Design review: a nanobody against a plant Myb-like domain

The target is a Myb-like domain-containing protein from Pentapetalae, possibly one domain of a longer chain.

Target sequence: MKNSQRTGVRQYNKSEFPRLRWTPELHDHFVEVVERLGGKYRATPKRILQMMSVKGLKISHVKSHLQANSKE

Starting nanobody, numbered sequentially along the chain: QVQLQESGGGLVQAGGSLRLSCTTSGLTSSILIVSWFRQAPGEEREFVGAINALTGITDYADSVKGRFTISRDNAKNTFYLQMNSLKTEDTAVYYCAALARKPGSRYGVKSYWGQGTQVTVSS

Predicted structure:
Amino acid sequence: MKNSQRTGVRQYNKSEFPRLRWTPELHDHFVEVVERLGGKYRATPKRILQMMSVKGLKISHVKSHLQANSKE
Amino acid sequence: QVQLQESGGGLVQAGGSLRLSCTTSGLTSSILIVSWFRQAPGEEREFVGAINALTGITDYADSVKGRFTISRDNAKNTFYLQMNSLKTEDTAVYYCAALARKPGSRYGVKSYWGQGTQVTVSS
Repeated sequence: MKNSQRTGVRQYNKSEFPRLRWTPELHDHFVEVVERLGGKYRATPKRILQMMSVKGLKISHVKSHLQANSKE
Repeated sequence: QVQLQESGGGLVQAGGSLRLSCTTSGLTSSILIVSWFRQAPGEEREFVGAINALTGITDYADSVKGRFTISRDNAKNTFYLQMNSLKTEDTAVYYCAALARKPGSRYGVKSYWGQGTQVTVSS
């Protein structure tokens, strides 16, 4: 459902990328894939996506998650 | 459970070729990724390459790209690392590692490692 269809929903939800829920298990899968690709400085979003093989996972999900987990 | 055993290491002259094997057993249908790593004495373990066991898509470290190839023999549950145009810098213990789906889990994974095989490239 598009944001524009629902009056009263968060009107300012402005990241209109589809939302994927990063459950603990999905996050652990992501972390392990990063390690299997040689660590965070080598594991690009494209490489991660190609190695995860998760239905519904898109490059935008991986890019956002990688940014959120690289702030350390 | 998945078990991994590397084999095929040895002594080879620079410019030569060698093929390593990673023999897998146990719940091998659960394997998602096989990766090769290497470690020279006094150095940290280094990524060499990986293959998605489901799609066959591969990825390689820049230092080996064009010289090394990962493939799979599905009939024997064996993954290979073909190493061509070997350099003395390729001298290391080579490890295969697998990432496998936990039984009954949608996203859960577990890591398995082999014990390593020595590759020595002489000039």

Every effect reported here rests on how a structure prediction model scored the interface, so structures and outcomes alike are computed, not measured.

Round 1. The mutations were leucine in place of Ile33 and tyrosine in place of Ser35, both in CDR1. The pair far underperformed the starting design in silico and was dropped. Ile33 had packed against the target's Val33 and Met51, while the Ser35 side chain hydrogen-bonded to the backbone of the target's Arg36. With both changed, the model no longer placed the nanobody with confidence. Tyrosine's much greater bulk at 35 may have been the problem, but the two changes were not separated.

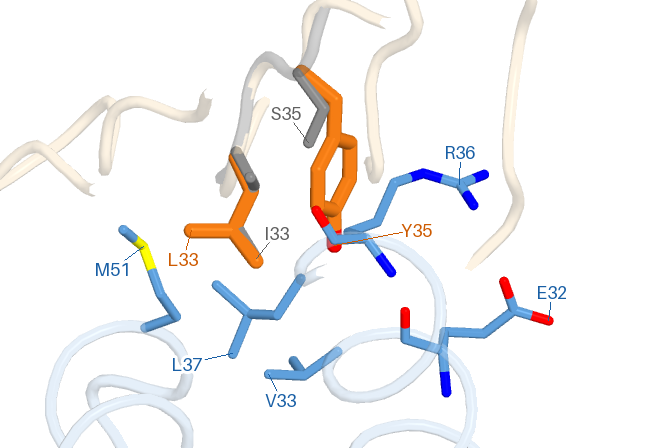
Leucine in place of Ile33 and tyrosine in place of Ser35, with new side chains in orange, old ones in gray and the target's Glu32, Val33, Arg36, Leu37 and Met51 in blue. Throughout, dashed lines are the polar contacts of just the one model drawn; a bond that most other predictions lack is treated as absent in the text.

Round 2. Asparagine in place of Ala50 (CDR2) came together with glutamate in place of Ser111 (CDR3). This double mutant ranked far lower than the working design, which stayed the same. Ala50 had only grazed the target's Arg36, Leu37 and Met51; Ser111 had hydrogen-bonded to its Glu32 and Arg36. No trustworthy placement remained. A second negative charge beside the target's Glu32 may have been unwelcome, though Arg36 lies close by too.

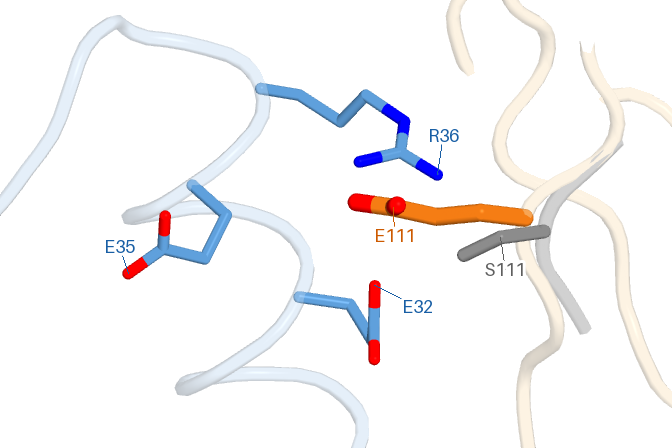
Glutamate in place of Ser111, shown with the target's Glu32, Glu35 and Arg36.

Round 3. Next were tyrosine in place of Leu32 (CDR1) and phenylalanine in place of Leu99 (CDR3). Together they were computed to be strongly unfavorable, and neither was kept. Leu32 had made slight contact with the target's His29, and Leu99 had packed on its Glu32. The modelled binding position became unreliable. Both new side chains are larger and aromatic, so crowding is a reasonable guess, with no way to say at which position.

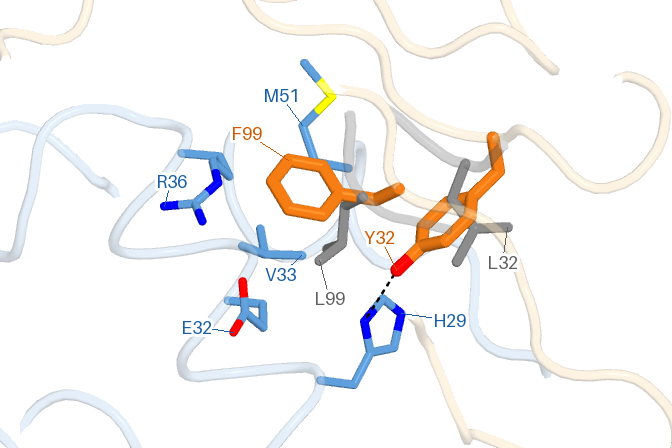
Phenylalanine in place of Leu99 and tyrosine in place of Leu32, shown with the target's His29, Glu32, Val33, Arg36 and Met51.

Round 4. Asparagine in place of Asp59 (CDR2) was paired with glycine in place of Ala98 (CDR3). The pair came out far behind in the prediction, leaving the working design unchanged. Asp59 had formed salt bridges with the target's Arg42 and Arg47. Asn59 kept a hydrogen bond to Arg47 and packed on it and Leu37, but the salt bridges were gone. Residue 98 grazed Arg36 before and after, and Ile33 gained packing there. Losing a negative charge opposite two arginines probably hurt.

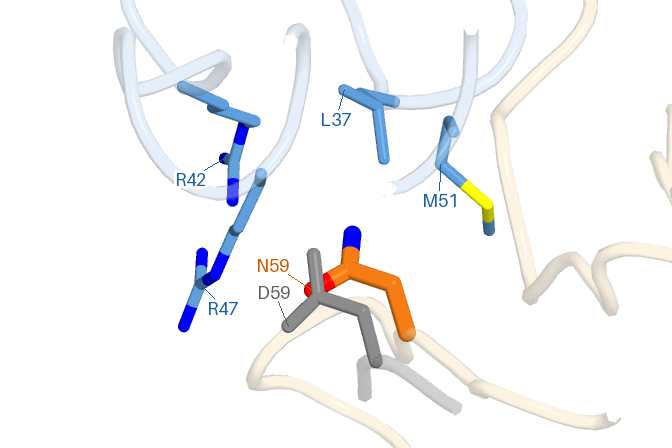
Asparagine in place of Asp59, shown with the target's Leu37, Arg42, Arg47 and Met51.

Round 5. Two CDR3 mutations followed: tyrosine in place of Arg106 and leucine in place of Gly108. In silico they underperformed the working design by a wide margin and were discarded. Arg106 had no steady target contact, and Gly108 only brushed the target's Glu25. Neither replacement found a steady contact. Ile33 and Leu99 gained packing on Arg36, while Ser105 lost its hydrogen bond to Glu25. That single loss hardly explains so large a drop.

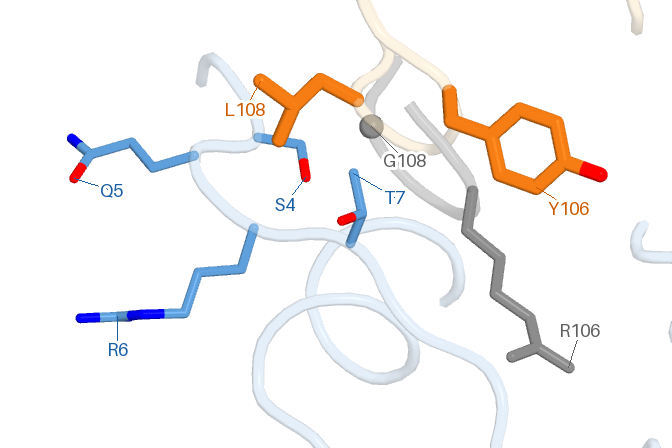
Leucine in place of Gly108 and tyrosine in place of Arg106, shown with the target's Ser4, Gln5, Arg6 and Thr7.

Round 6. Arginine was placed at two sites, in place of Ser35 and in place of Tyr107 (CDR3). The result ranked far below the working design, which was retained. Ser35 had bonded to the backbone of the target's Arg36, and Tyr107 had packed on Glu25, Leu26 and Val54. The model lost its confident placement. A positive charge at 35 would sit near Arg36, a plausible source of repulsion, but the share of each mutation is unknown.

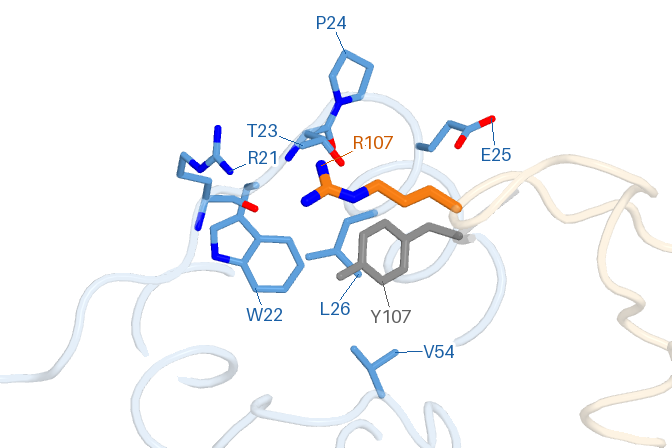
Arginine in place of Tyr107, shown with the target's Arg21, Trp22, Thr23, Pro24, Glu25, Leu26 and Val54.

Round 7. Valine in place of Ile33 was combined with threonine in place of Ser111. This pair came out ahead in the prediction, and both mutations were carried into the working design. Val33 still packed on the target's Met51 but gave up the contact with its Val33. Thr111 kept the hydrogen bonds to Glu32 and Arg36 and added packing on Arg36. Threonine retains serine's hydroxyl and adds a methyl group, which may be why it suited this spot.

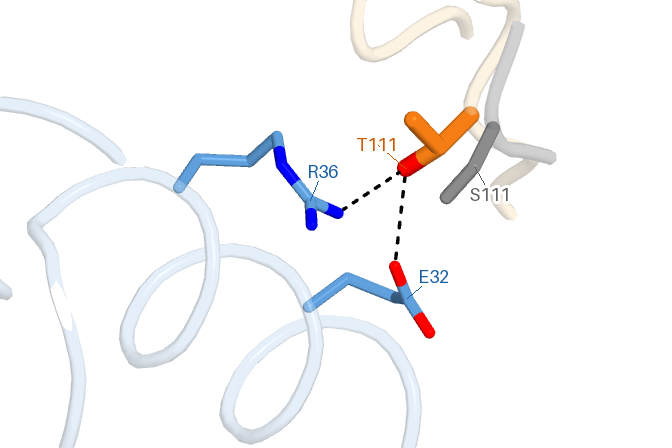
Threonine in place of Ser111, shown with the target's Glu32 and Arg36.

Round 8. Threonine in place of Val33 and aspartate in place of Leu54 (CDR2) were tried on the updated design. They were computed to be unfavorable, though not drastically so, and the working design stood. Thr33 still packed on the target's Met51, and residue 54 had no steady contact either way. Elsewhere, Leu99 stopped packing on the target's Val33. Threonine is more polar than valine, perhaps a poorer match for Met51.

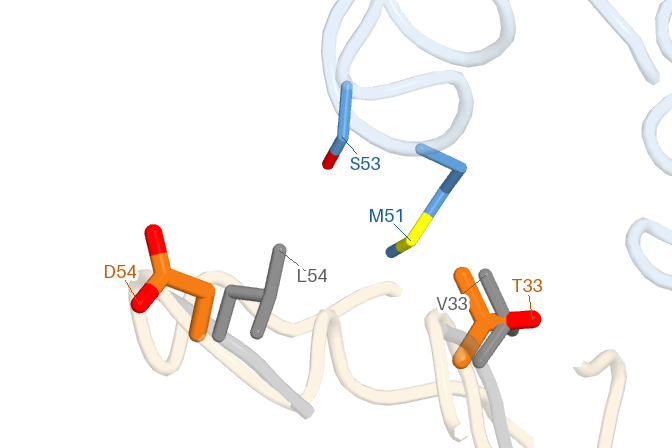
Threonine in place of Val33 and aspartate in place of Leu54, shown with the target's Met51 and Ser53.

Round 9. Here phenylalanine in place of Tyr107 accompanied histidine in place of Thr111. The double mutant ranked far lower and was not adopted. Tyr107 had packed on the target's Glu25, Leu26 and Val54; Thr111 had bonded to Glu32 and Arg36 while packing on the latter. Confidence in the complex vanished. Histidine is bulkier than threonine and lacks its hydroxyl, so it may be the costlier change, but this was not isolated.

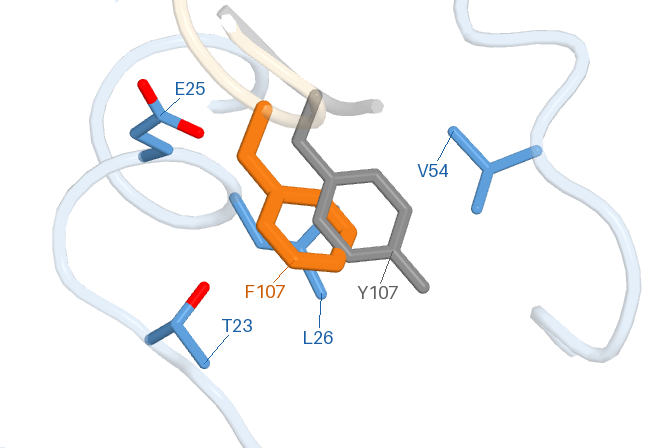
Phenylalanine in place of Tyr107, shown with the target's Thr23, Glu25, Leu26 and Val54.

Round 10. The CDR3 mutations were isoleucine in place of Leu99 and valine in place of Tyr107. Together they outperformed the working design in silico, so both were kept. Ile99 held the packing on the target's Glu32 and Val33 and extended it to Arg36. Val107 packed only on Glu25, losing Leu26 and Val54, and Ser105 lost its hydrogen bond to Glu25. The added hydrophobic contact at 99 may have outweighed those losses.

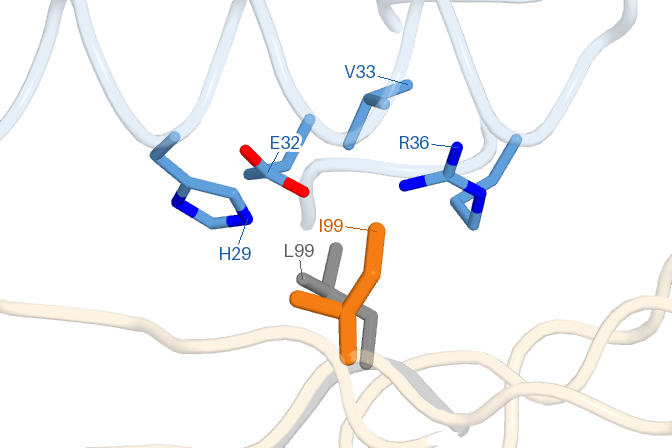
Isoleucine in place of Leu99, shown with the target's His29, Glu32, Val33 and Arg36.

Round 11. Threonine in place of Ile57 (CDR2) joined histidine in place of Val109 (CDR3). The prediction put this pair far behind, and the working design did not change. Thr57 still packed on the target's Gln50. His109 still packed on His29 but no longer on Glu32. Both replacements are more polar than the originals, which may matter, yet one lost contact does not fully account for the size of the fall.

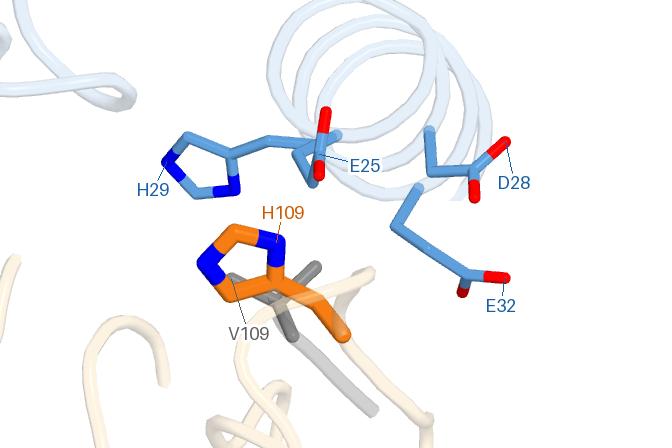
Histidine in place of Val109, shown with the target's Glu25, Asp28, His29 and Glu32.

Round 12. Glycine in place of Ser35 was tested with methionine in place of Ile51 (CDR2). Computed to be highly unfavorable, the pair was set aside. Ser35 had bonded to the backbone of the target's Arg36 and packed on that residue, while the binder's Ile51 had only skimmed the target's Met51. Afterward the pose could not be trusted. Glycine has no side chain to supply that hydrogen bond, a likely part of the loss.

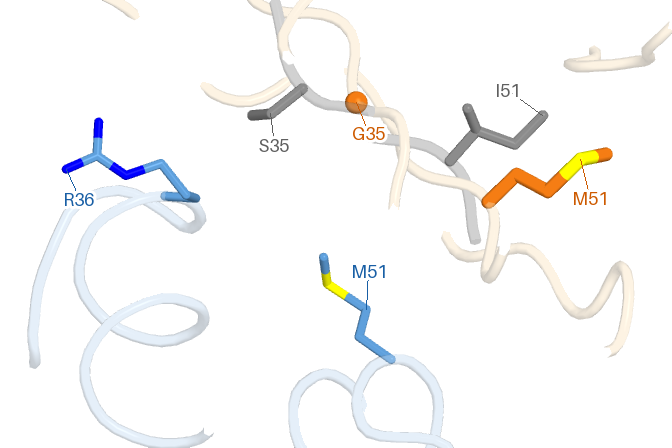
Glycine in place of Ser35 and methionine in place of Ile51, shown with the target's Arg36 and Met51.

Round 13. Two CDR2 mutations came next, arginine in place of Asn52 and isoleucine in place of Thr58. They ranked far below the working design, which again carried on. The Asn52 side chain had hydrogen-bonded to the backbone of the target's Gln50 and to Ser53; Thr58 had lightly touched Met51. The model could not settle on a dependable arrangement. Arginine is longer than asparagine and charged, so it may not have fitted the same place.

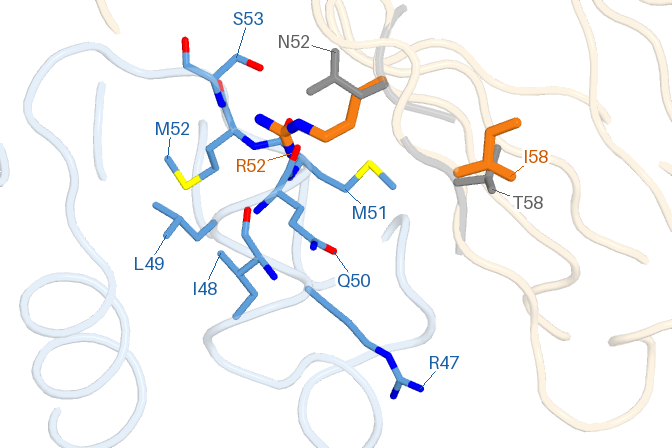
Arginine in place of Asn52 and isoleucine in place of Thr58, shown with the target's Arg47, Ile48, Leu49, Gln50, Met51, Met52 and Ser53.

Round 14. Lysine went in at two positions, in place of Leu54 and in place of Thr111. In silico the pair underperformed heavily, and neither lysine was retained. Leu54 had just reached the target's Ser53, whereas Thr111 had bonded to Glu32 and Arg36 and packed on Arg36. No reliable pose survived. Lysine at 111 could attract Glu32 but repel Arg36, and the latter may have counted for more.

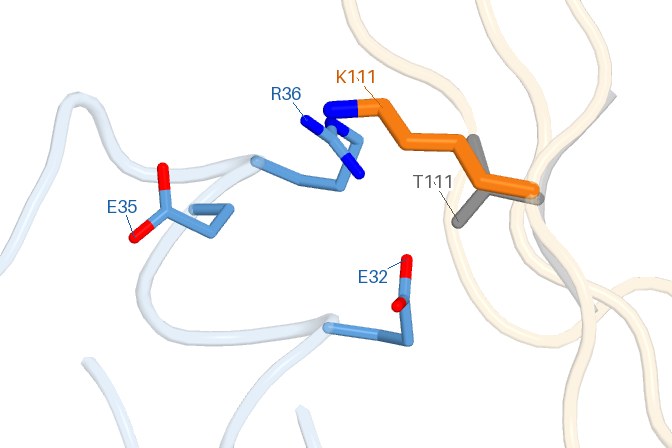
Lysine in place of Thr111, shown with the target's Glu32, Glu35 and Arg36.

Round 15. Histidine in place of Ser35 was introduced alongside glycine in place of Leu54. The combination came out far behind in the prediction and went no further. Ser35 had its hydrogen bond and packing at the target's Arg36; Leu54 had only a faint contact with Ser53. The predicted complex lost its certainty. Histidine is considerably larger than serine, which may have made position 35 too crowded.

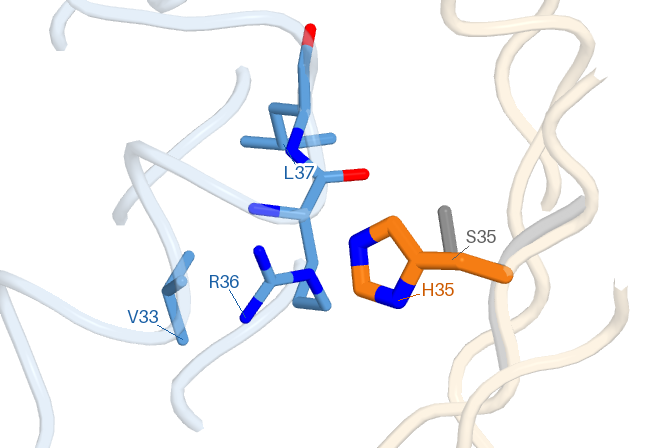
Histidine in place of Ser35, shown with the target's Val33, Arg36 and Leu37.

Round 16. Tyrosine in place of Gly108 was combined with methionine in place of Thr111. The pair ranked far lower, so the working design held. Gly108 had merely neared the target's Glu25, while Thr111 had supplied hydrogen bonds to Glu32 and Arg36 plus packing on Arg36. A confident placement was again missing. Methionine's side chain cannot replace threonine's hydroxyl in hydrogen bonding, though bulky Tyr108 may have contributed.

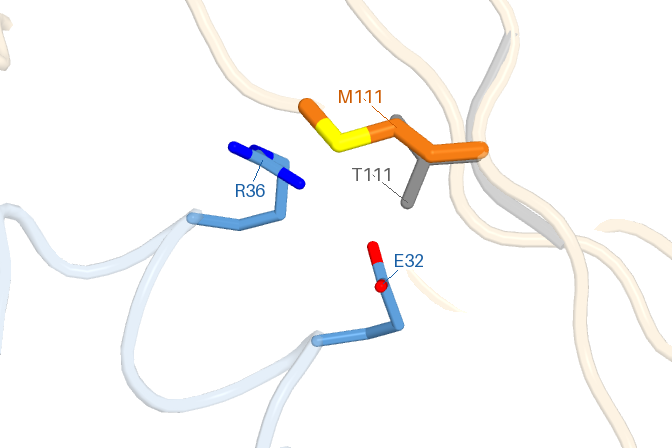
Methionine in place of Thr111, shown with the target's Glu32 and Arg36.

Round 17. Glutamate in place of Ser35 and histidine in place of Asn52 were tried together. They were computed to be severely unfavorable and were rejected. Ser35 had bonded to the backbone of the target's Arg36, and Asn52 to the backbone of Gln50 and to Ser53. The model found no convincing pose. Glutamate's charge should have suited Arg36, so the larger size of both new side chains is the more plausible, still unproven, explanation.

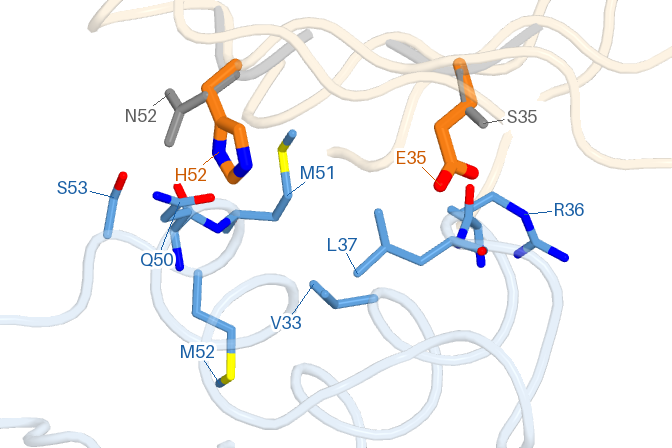
Histidine in place of Asn52 and glutamate in place of Ser35, shown with the target's Val33, Arg36, Leu37, Gln50, Met51, Met52 and Ser53.

The best design overall was the one reached in round 10, carrying Val33, Ile99, Val107 and Thr111. It was predicted to outperform the starting nanobody.

Final nanobody sequence: QVQLQESGGGLVQAGGSLRLSCTTSGLTSSILVVSWFRQAPGEEREFVGAINALTGITDYADSVKGRFTISRDNAKNTFYLQMNSLKTEDTAVYYCAAIARKPGSRVGVKTYWGQGTQVTVSS

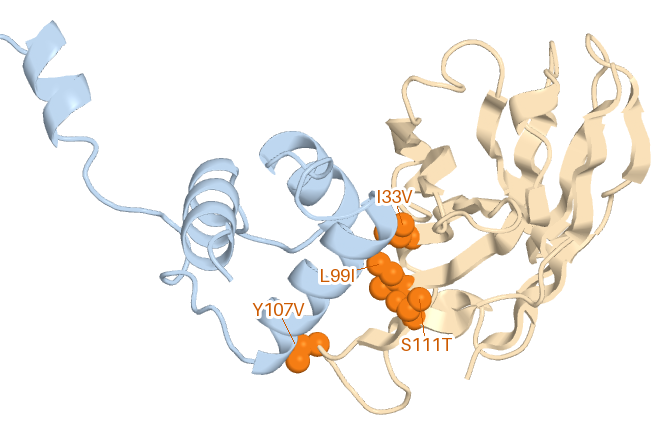
The whole final complex, with the target in pale blue, the nanobody in pale orange and the side chains that differ from the start as orange spheres.

What this target wants from a binder

The predictions favor a binder built around the target's Arg36, with support from Glu32, Met51 and the arginines at 42 and 47. Since every round changed two residues, the lessons on single positions are provisional.

Position 35 favors serine, small and able to hydrogen-bond: tyrosine, arginine, glycine, histidine and glutamate all appeared in pairs that fell far behind. Position 111 favors a small hydroxyl side chain, with threonine in the better design; glutamate, histidine, lysine and methionine all sat in failing pairs. At 33 and 99, compact branched hydrophobics, valine and isoleucine, look best, and phenylalanine at 99 looks risky. Asn52 is worth keeping for its hydrogen bonds, and Asp59 for its negative charge facing Arg42 and Arg47. Ile57 and Val109 are best left hydrophobic. Position 107 is less clear: valine came with a gain, but alongside the change at 99.

The framework matters too. Phe37, Phe47 and Trp113 pack on Arg36, and the backbone of Tyr60 hydrogen-bonds to Arg42. Lys65 sits near Arg47 with the same charge, a possible weak point that was never tested.

Avoid bulk or added charge at the small, buried-looking contacts, and avoid giving up hydrogen bonds near Arg36. Weak contact is no license to mutate either: pairs that included positions 54, 106 or 108 also lost ground, for reasons the contacts do not settle.